The target is a thioesterase from Psychrobacter: MYPYLRYTRSIVHAVIANKKGQSLDLVQTSEVIVRCSLTDLDPMLEMNNGRVLTVYDIGRTDFIIRTGLGRLLLKKRWGMVVAGSTIQYRRRIRFLDKVTIKTHIAGIDKRWIYLEHSMWVKGQPCSSMLLRTGVTEGGKVIDTTRVLKGLGKEDWELPPTGYVAEWITSDADRPWPPQS

The starting design is a 63-residue minibinder: FDLSDFVVLFAYKDKDKDGKEFEVFLLRPKEGSKYDPKYIYILVILEDGEVLVIYNGEVYNLN

This is the structural model for those sequences.
């Protein structure tokens, strides 16, 4: 079951933040805090690997709302798709941990906007995710220059570099259809 | 906006980063109402009495 209460709370907090002039510029990092609850745990009493993905959605929601991207998508009747991701799980997240979720754009190419998410407990990194997302019109991924223009960021360039560029290259060789 | 046309799915109280209290109601339109049933509506009552409705990516002030 998707955590609708936690998701609703994230939406409302982001809307209130916007109303108070606490919006985000697209180049900034969103930070939200959640508490690791009993329902987040696996049998080893640490945050379930799949739950980590759904908790990142909470951070992504704040970023999308407070940067104005979400409003742009709805005004243009554009959609958004997730085309792939890679995740590191490096430190356990345990019951009642205060988890800081950070979200920012790590790279933009012609088709894709790459989001980097991370989870932090007491200043220590626990998880990191790189997410490939695209904006769609009528089910087709559109050029990211149109998205940036809609946000008043037509002069901003953030080509993928470092590990983001390396992931793009290595991921391009994954077969489709899958071999097994 | 007519609250009598909605079913309350859940409600809760919360605080913003400044500690100001607000209430939230998650709403679904009742059968036969004029409201589009494909959306979920979020009603927020702020500490100062301001009322917001959120749906379809828009925020409406009802005051």
């Amino acid at each position: 079951m998707y955590p609708y209460l936690r998701y609703t709370r994230s939406i409302v907090h982001a809307v209130i933040a916007n109303k108070k002039g606490q919006s985000l510029d697209l180049v900034q990092t969103s930070e939200v805090i959640v508490r690791c609850s009993l329902t987040d745990l696996d049998p080893m009493l640490e945050m379930n690997n799949g739950r980590v993905l759904t908790v990142y959605d909470i951070g992504r929601t704040d970023f999308i709302i407070r940067t104005g991207l979400g409003r742009l998508l709805l005004k243009k009747r554009w959609g958004m798709v997730v085309a792939g991701s890679t995740i590191q799980y490096r430190r356990r997240i345990r019951f009642l941990d205060k988890v800081t979720i950070k979200t920012h754009i790590a790279g933009i190419d012609k088709r894709w906007i790459y989001l980097e998410h991370s989870m932090w407990v007491k200043g220590q990194p626990c998880s990191s995710m790189l997410l490939r997302t695209g904006v769609t019109e009528g089910g087709k991924v559109i050029d990211t220059t149109r998205v940036l223009k809609g946000l008043g960021k037509e002069d901003w360039e953030l080509p993928p570099t470092g590990y983001v560029a390396e992931w793009i290259t290595s991921d391009a060789d994954r077969p489709w259809p899958p071999q097994s | 906006f007519d609250l009598s046309d909605f079913v309350v799915l859940f409600a809760y109280k919360d605080k913003d980063k400044d500690g100001k209290e607000f209430e939230v109601f998650l709403l679904r339109p009742k059968e036969g109402s004029k409201y589009d049933p494909k959306y979920i509506y979020i009603l927020v009552i702020l500490e100062d009495g301001e009322v917001l409705v959120i749906y379809n990516g828009e925020v409406y002030n009802l005051n």

The site is mostly helical, and the binder lays its strands across it. Target Y4, L5, T8, I11, V12, V15 and I16 offer a largely nonpolar surface, accompanied by H13 and the basic R9, K19, K20 and R71. The structures and binding effects described here are all computed, and would need confirming by experiment. Each mutant is made from the current lead and compared with it.

## Mutant 1: I42K+V44F

The predicted outcome of I42K+V44F for engagement of the target is a large loss. In the lead, these strand 3 residues make nonpolar contacts, I42 with target T8 and I11, and V44 with target V12. The mutant cannot be placed reliably. Burying a charge and crowding in a ring could each be responsible.

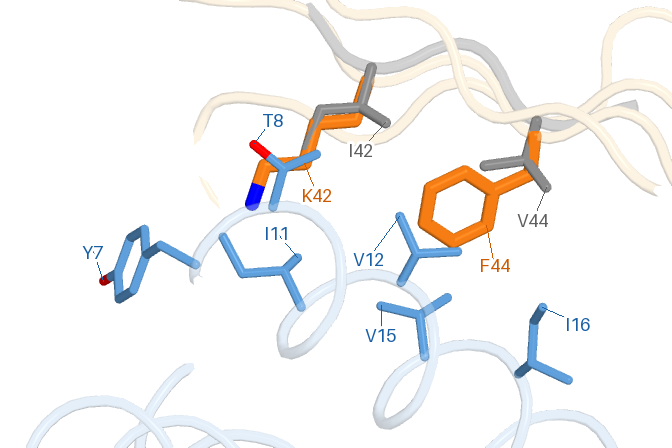
I42K+V44F laid onto the lead's pose near target T8, I11 and V12, with old side chains gray, new ones orange and target residues blue. Here and below, any dashes link polar atoms that lie close in one sampled model; the discussion ignores those that don't recur across predictions.

## Mutant 2: D14E+F22R

The computed effect of D14E+F22R on binding is a steep reduction. Binder D14, on strand 1, forms a salt bridge with target R9 and a hydrogen bond to H13, while binder F22, on strand 2, covers target V12, H13 and I16. No dependable pose emerges. The longer acid may overshoot its partners, and arginine may be unwelcome on this basic helix.

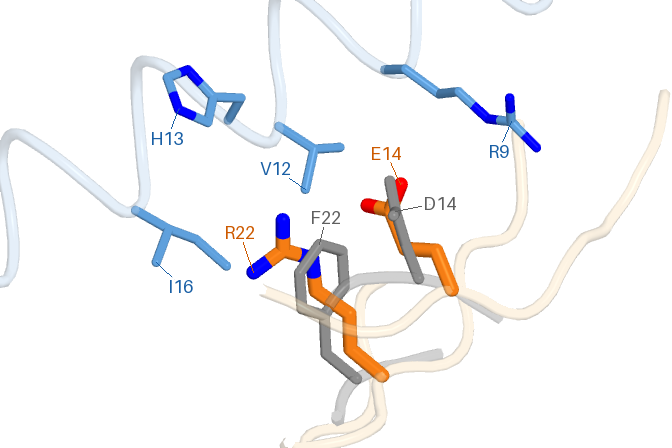
D14E+F22R beside target R9, V12, H13 and I16.

## Mutant 3: K15E+D16Q

Against the target, the K15E+D16Q form is predicted to perform on a par with the current lead, which stays. Binder position 15, on strand 1, only grazes target H13 with either charge. Q16 trades the aspartate's salt bridge to target K20 for packing against target I16, and binder L46 loses touch with target K19. The gain and losses may roughly cancel.

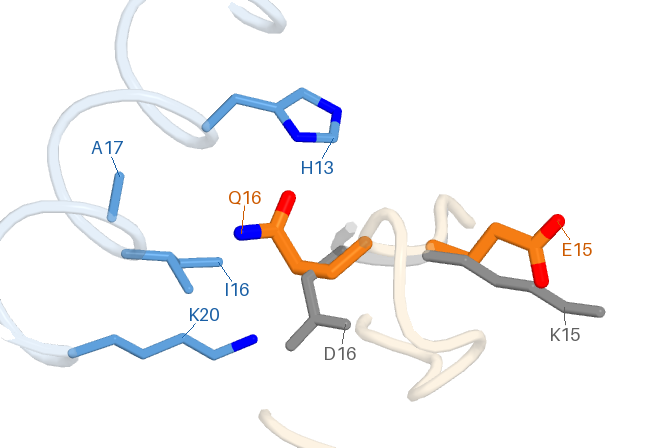
K15E+D16Q with target H13, I16, A17 and K20.

## Mutant 4: Y12L+E58A

The Y12L+E58A variant performs far worse than the current lead in the modelling. Binder Y12, on strand 1, lies against target L5, T8 and R9 and hydrogen-bonds to the R9 backbone. Binder E58, on strand 5, pairs with target R71. The mutant gives up both ring and charge, and its placement is too uncertain to show which matters more.

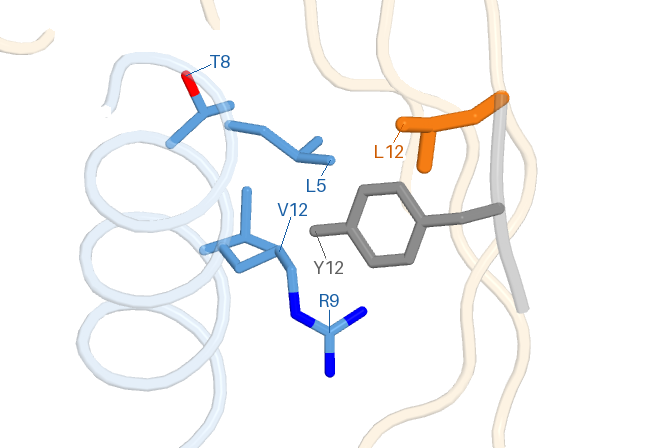
Y12L among target L5, T8, R9 and V12.

## Mutant 5: D16N+D18E

With D16N+D18E, the binder is expected to bind much less readily. Both aspartates, at the end of strand 1 and in the following loop, pair with target K20, and the mutant has no trustworthy pose. Neutralizing one acid while lengthening the other might disturb that pairing, but the earlier tolerance of D16Q suggests that lost charge alone is not the explanation.

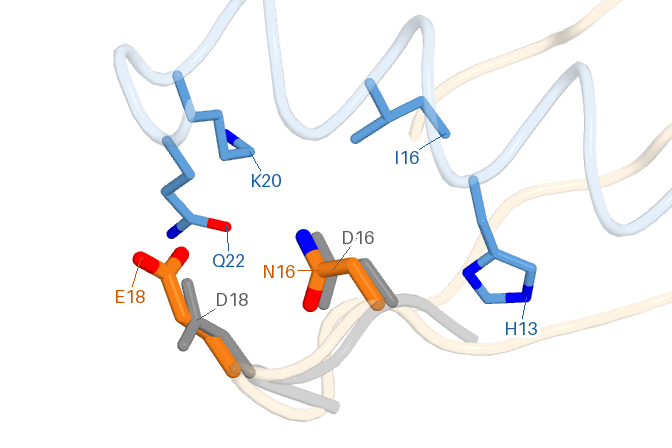
D16N+D18E near target H13, I16, K20 and Q22.

## Mutant 6: V53L+E58D

V53L+E58D is predicted to be favorable for binding, and both changes enter the current lead. Binder D58 keeps the salt bridge to target R71 and also engages target K75. Position 53, on strand 4, makes no lasting target contact before or after. The shorter acid probably sits better between the basic side chains, though an indirect contribution from L53 remains possible.

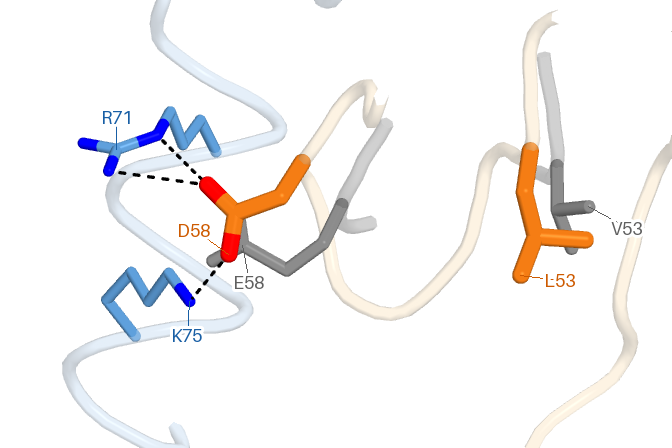
V53L+E58D with target R71 and K75.

## Mutant 7: I42H+N56A

The modelled outcome of I42H+N56A is a large loss of engagement. Binder position 42 moves from target I11 to T8 and V12, and binder F10 comes away from target L5 and T8. In the loop, N56 brushes target L74 and K75, whereas A56 brushes only L74. A polar ring at 42 may unsettle the neighboring nonpolar packing.

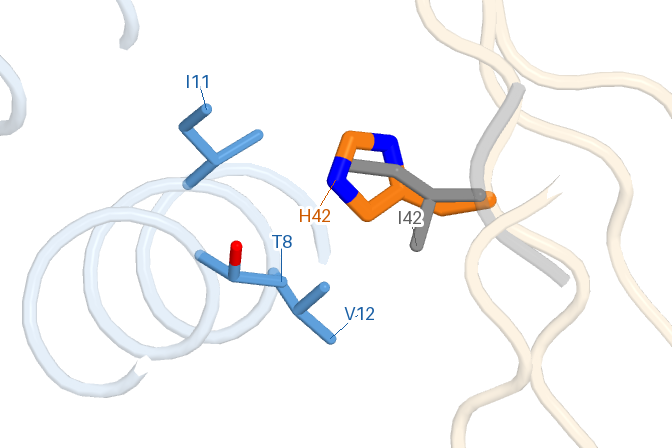
I42H against target T8, I11 and V12.

## Mutant 8: F10Y+D14S

Judged against the current lead, F10Y+D14S sharply reduces predicted binding. Binder F10, on strand 1, rests on target L5 and T8, where an added hydroxyl may be hard to accommodate. Serine at 14 cannot replace the aspartate's salt bridge to target R9. With no reliable pose for the mutant, either explanation remains open.

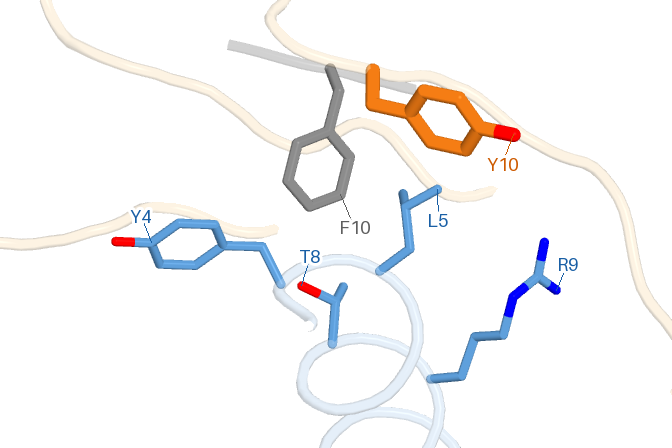
F10Y beside target Y4, L5, T8 and R9.

## Mutant 9: D14N+K38F

The D14N+K38F form is computed to perform far worse than the current lead. Replacing the binder's loop residue K38 removes a positive charge near target R77, which might have helped. Asparagine at 14, however, keeps the aspartate's shape without its charge for target R9. That is a plausible cause, although the mutant's position on the target is unresolved.

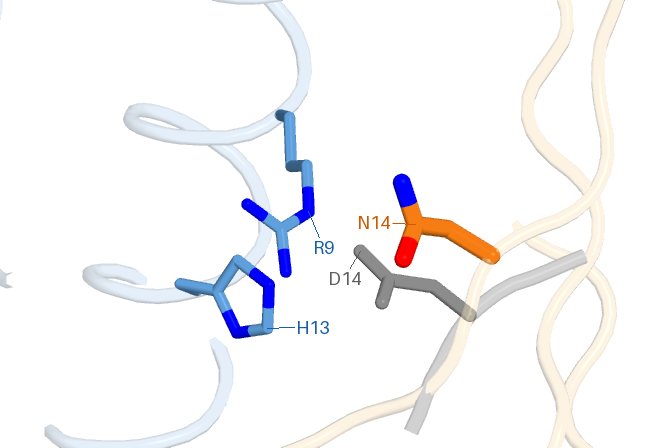
D14N with target R9 and H13.

## Mutant 10: Y12I+N56Q

Against the target, the Y12I+N56Q variant is predicted to fare much worse than the current lead. Binder I12 still touches target L5 and R9, but lacks the hydrogen bond to the R9 backbone, and the pose shifts. Binder Q56 only skims target L74. A branched aliphatic side chain may be a poor substitute for the flat ring.

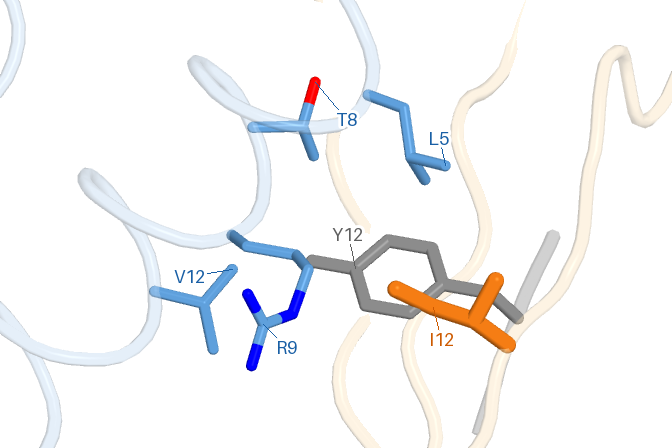
Y12I near target L5, T8, R9 and V12.

## Mutant 11: Y12F+F22I

Carrying Y12F+F22I, the binder is expected to bind about as before, so the lead is unchanged. Binder F12 loses the hydrogen bond but lies against target L5, T8 and R9. Binder I22 keeps target I16 while releasing V12 and H13, and the backbone of binder K15 gains a hydrogen bond to that histidine. At position 12, the ring seems to matter more than the hydroxyl.

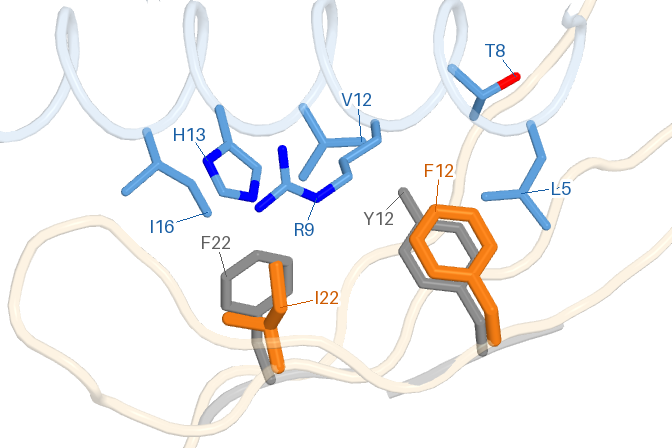
Y12F+F22I with target L5, T8, R9, V12, H13 and I16.

## Mutant 12: D16S+I42A

D16S+I42A is computed to be strongly unfavorable for binding. It removes the acid that pairs with target K20 and most of the side chain that meets target I11, leaving no convincing pose. Since binder position 16 has tolerated a neutral residue, a packing gap at 42 is the likelier cause, though the changes are not separated.

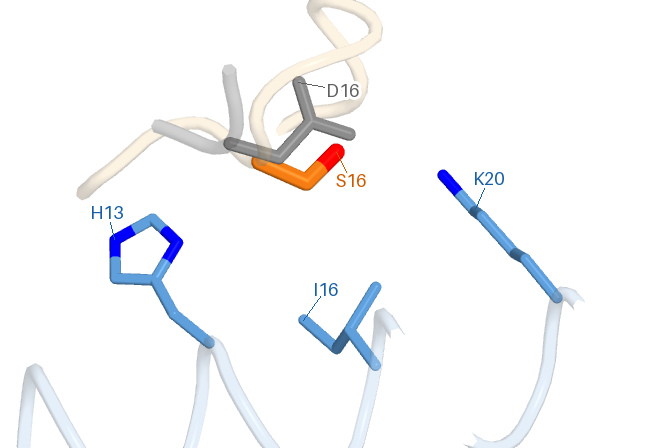
D16S beside target H13, I16 and K20.

## Mutant 13: D14V+V59W

For engagement of the target, the predicted outcome of D14V+V59W is a heavy loss. Valine cannot reproduce the polar links from binder D14 to target R9 and H13. On strand 5, tryptophan may be too bulky where V59 meets target V15. The mutant has no well-defined placement to confirm either idea.

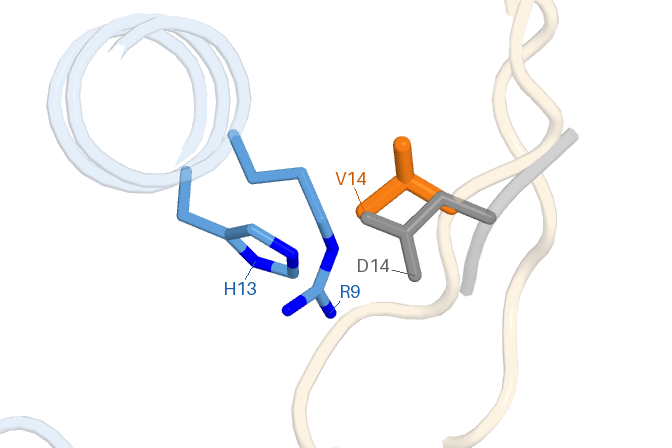
D14V laid onto the lead's pose, with target R9 and H13.

## Mutant 14: L26I+I42Y

The modelled effect of L26I+I42Y on binding is a reduction. Binder I26, on strand 2, makes fuller contact with target T8, and position 42 switches from target I11 to T8. Binder F10 loses T8, while binder Y12 gains it but loses its hydrogen bond to target R9. Crowding around the threonine may be displacing useful contacts.

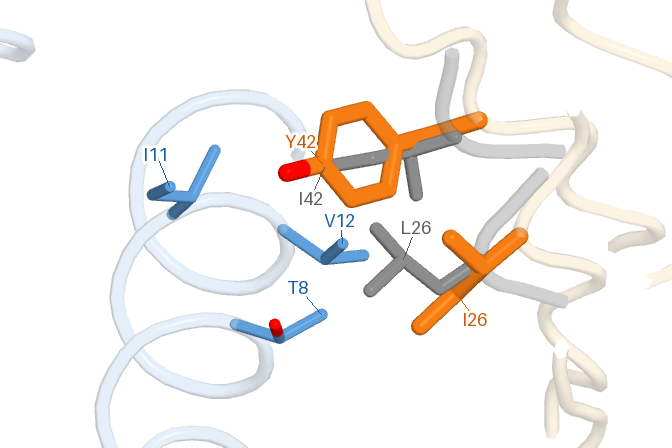
L26I+I42Y around target T8, I11 and V12.

## Mutant 15: K20D+F22V

The K20D+F22V form is predicted to perform better than the current lead, and replaces it. On strand 2, binder K20 has no stable partner, whereas D20 forms a salt bridge with the target's own K20. Binder V22 gives up the ring's packing and only grazes target I16. Nearby, binder D16 settles against target I16, and target H13 gains packing from binder K17 and a hydrogen bond with the K15 backbone. The charge reversal suits this basic surface, and the smaller residue may let the loop approach.

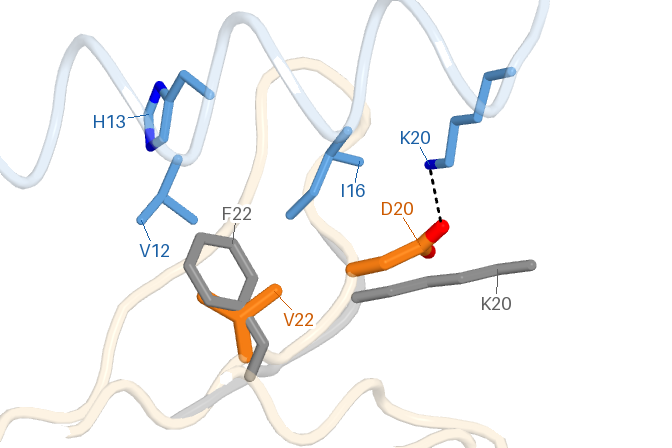
K20D+F22V with target V12, H13, I16 and K20.

## Mutant 16: K17R+D18W

The K17R+D18W variant outperforms the current lead in the prediction, and both loop changes are carried forward. Binder W18 exchanges a salt bridge to target K20 for packing across target A17, K20 and Q22. Binder R17, like the lysine, touches target H13 and pairs with target D62, close to the positive R66. The backbone of binder G57 loses a hydrogen bond to target R71. The acid at 18 is perhaps dispensable because binder D16 and D20 still serve target K20.

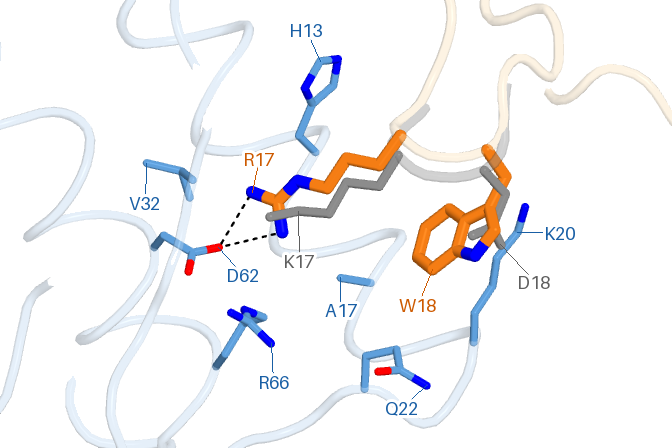
K17R+D18W among target H13, A17, K20, Q22, D62 and R66.

## Mutant 17: R17K+D58E

With R17K+D58E, which restores the starting residues at both positions, the binder is expected to bind less readily. Binder K17 fails to hold target H13 and D62, and E58 keeps target R71 but not K75. Backbone hydrogen bonds from binder K15 to target H13 and from binder N56 to target K75 also disappear. Added packing of binder V22 and I42, on target I16 and I11 respectively, apparently does not compensate.

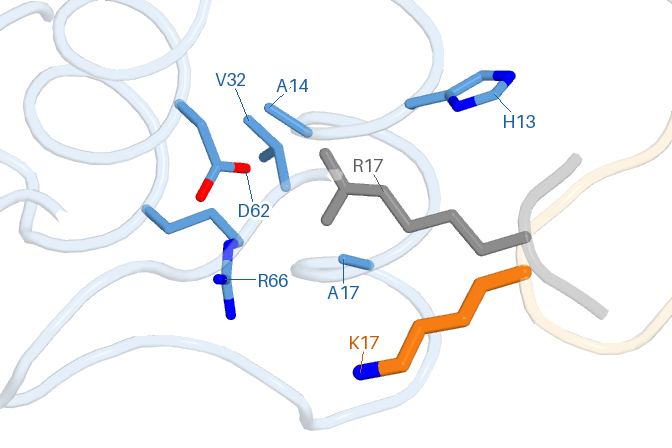
R17K near target H13, A17, D62 and R66.

## Mutant 18: L46W+E50W

L46W+E50W is predicted to be highly unfavorable for binding. On strand 3, W46 keeps target I16 but loses K19. On strand 4, W50 forfeits the salt bridge to that lysine and finds no stable replacement. Binder W18 and I42 gain contact with target I16 and V12, but binder F10 leaves target Y4 and binder R17 leaves H13. Losing hold of target K19 probably contributes.

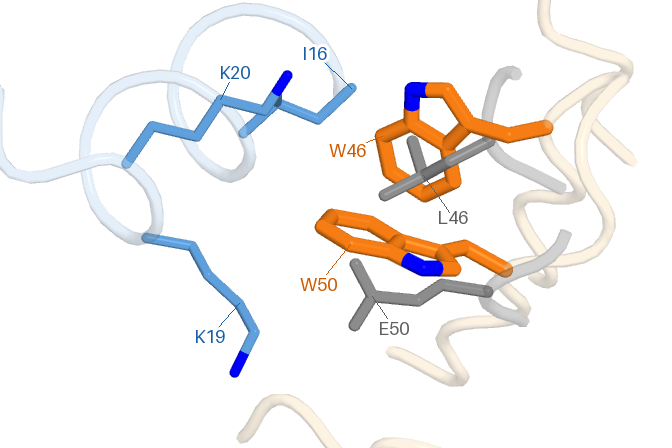
L46W+E50W beside target I16, K19 and K20.

## The resulting design

The best design is mutant 16, which carries K17R+D18W+K20D+F22V+V53L+E58D and is predicted to bind far better than the start.

Its sequence is: FDLSDFVVLFAYKDKDRWGDEVEVFLLRPKEGSKYDPKYIYILVILEDGEVLLIYNGDVYNLN

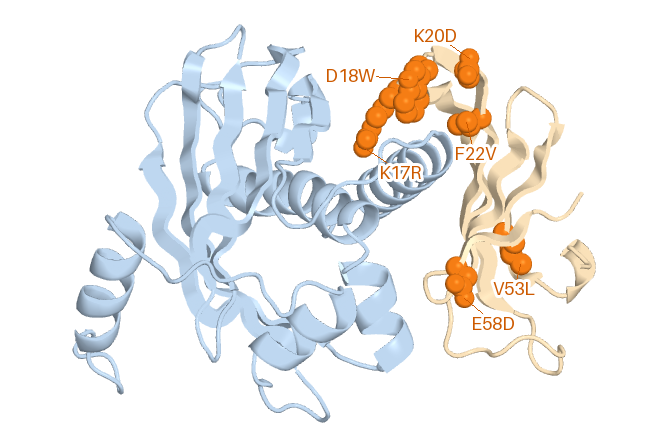
The whole final complex, with the target pale blue, the binder pale orange and side chains that differ from the start as orange spheres.

## What this target wants

The predictions favor a nonpolar sheet face bordered by acids, though all changes came in pairs, so individual preferences are inferred. Binder F10 and an aromatic ring at 12 cover the target's Y4 to R9 stretch. Moderate aliphatic side chains at binder 24, 42, 44, 46, 52, 54 and 59 follow the helix along target T8, V12, V15, I16 and K19.

Around that core, the favored arrangement has binder D14 facing target R9 and H13, binder D16 and D20 facing target K20, binder E50 facing target K19, and binder D58 between target R71 and K75. In the binder's loop, the predictions favor R17 reaching target D62 and W18 lying over target A17, K20 and Q22, with a small nonpolar residue nearby at 22.

They argue against replacing binder D14, even with glutamate or asparagine, and against losing the ring at 12. Charged, aromatic or very small residues at 42 also appear only in mutants predicted to bind worse, as do tryptophans at 46 and 50.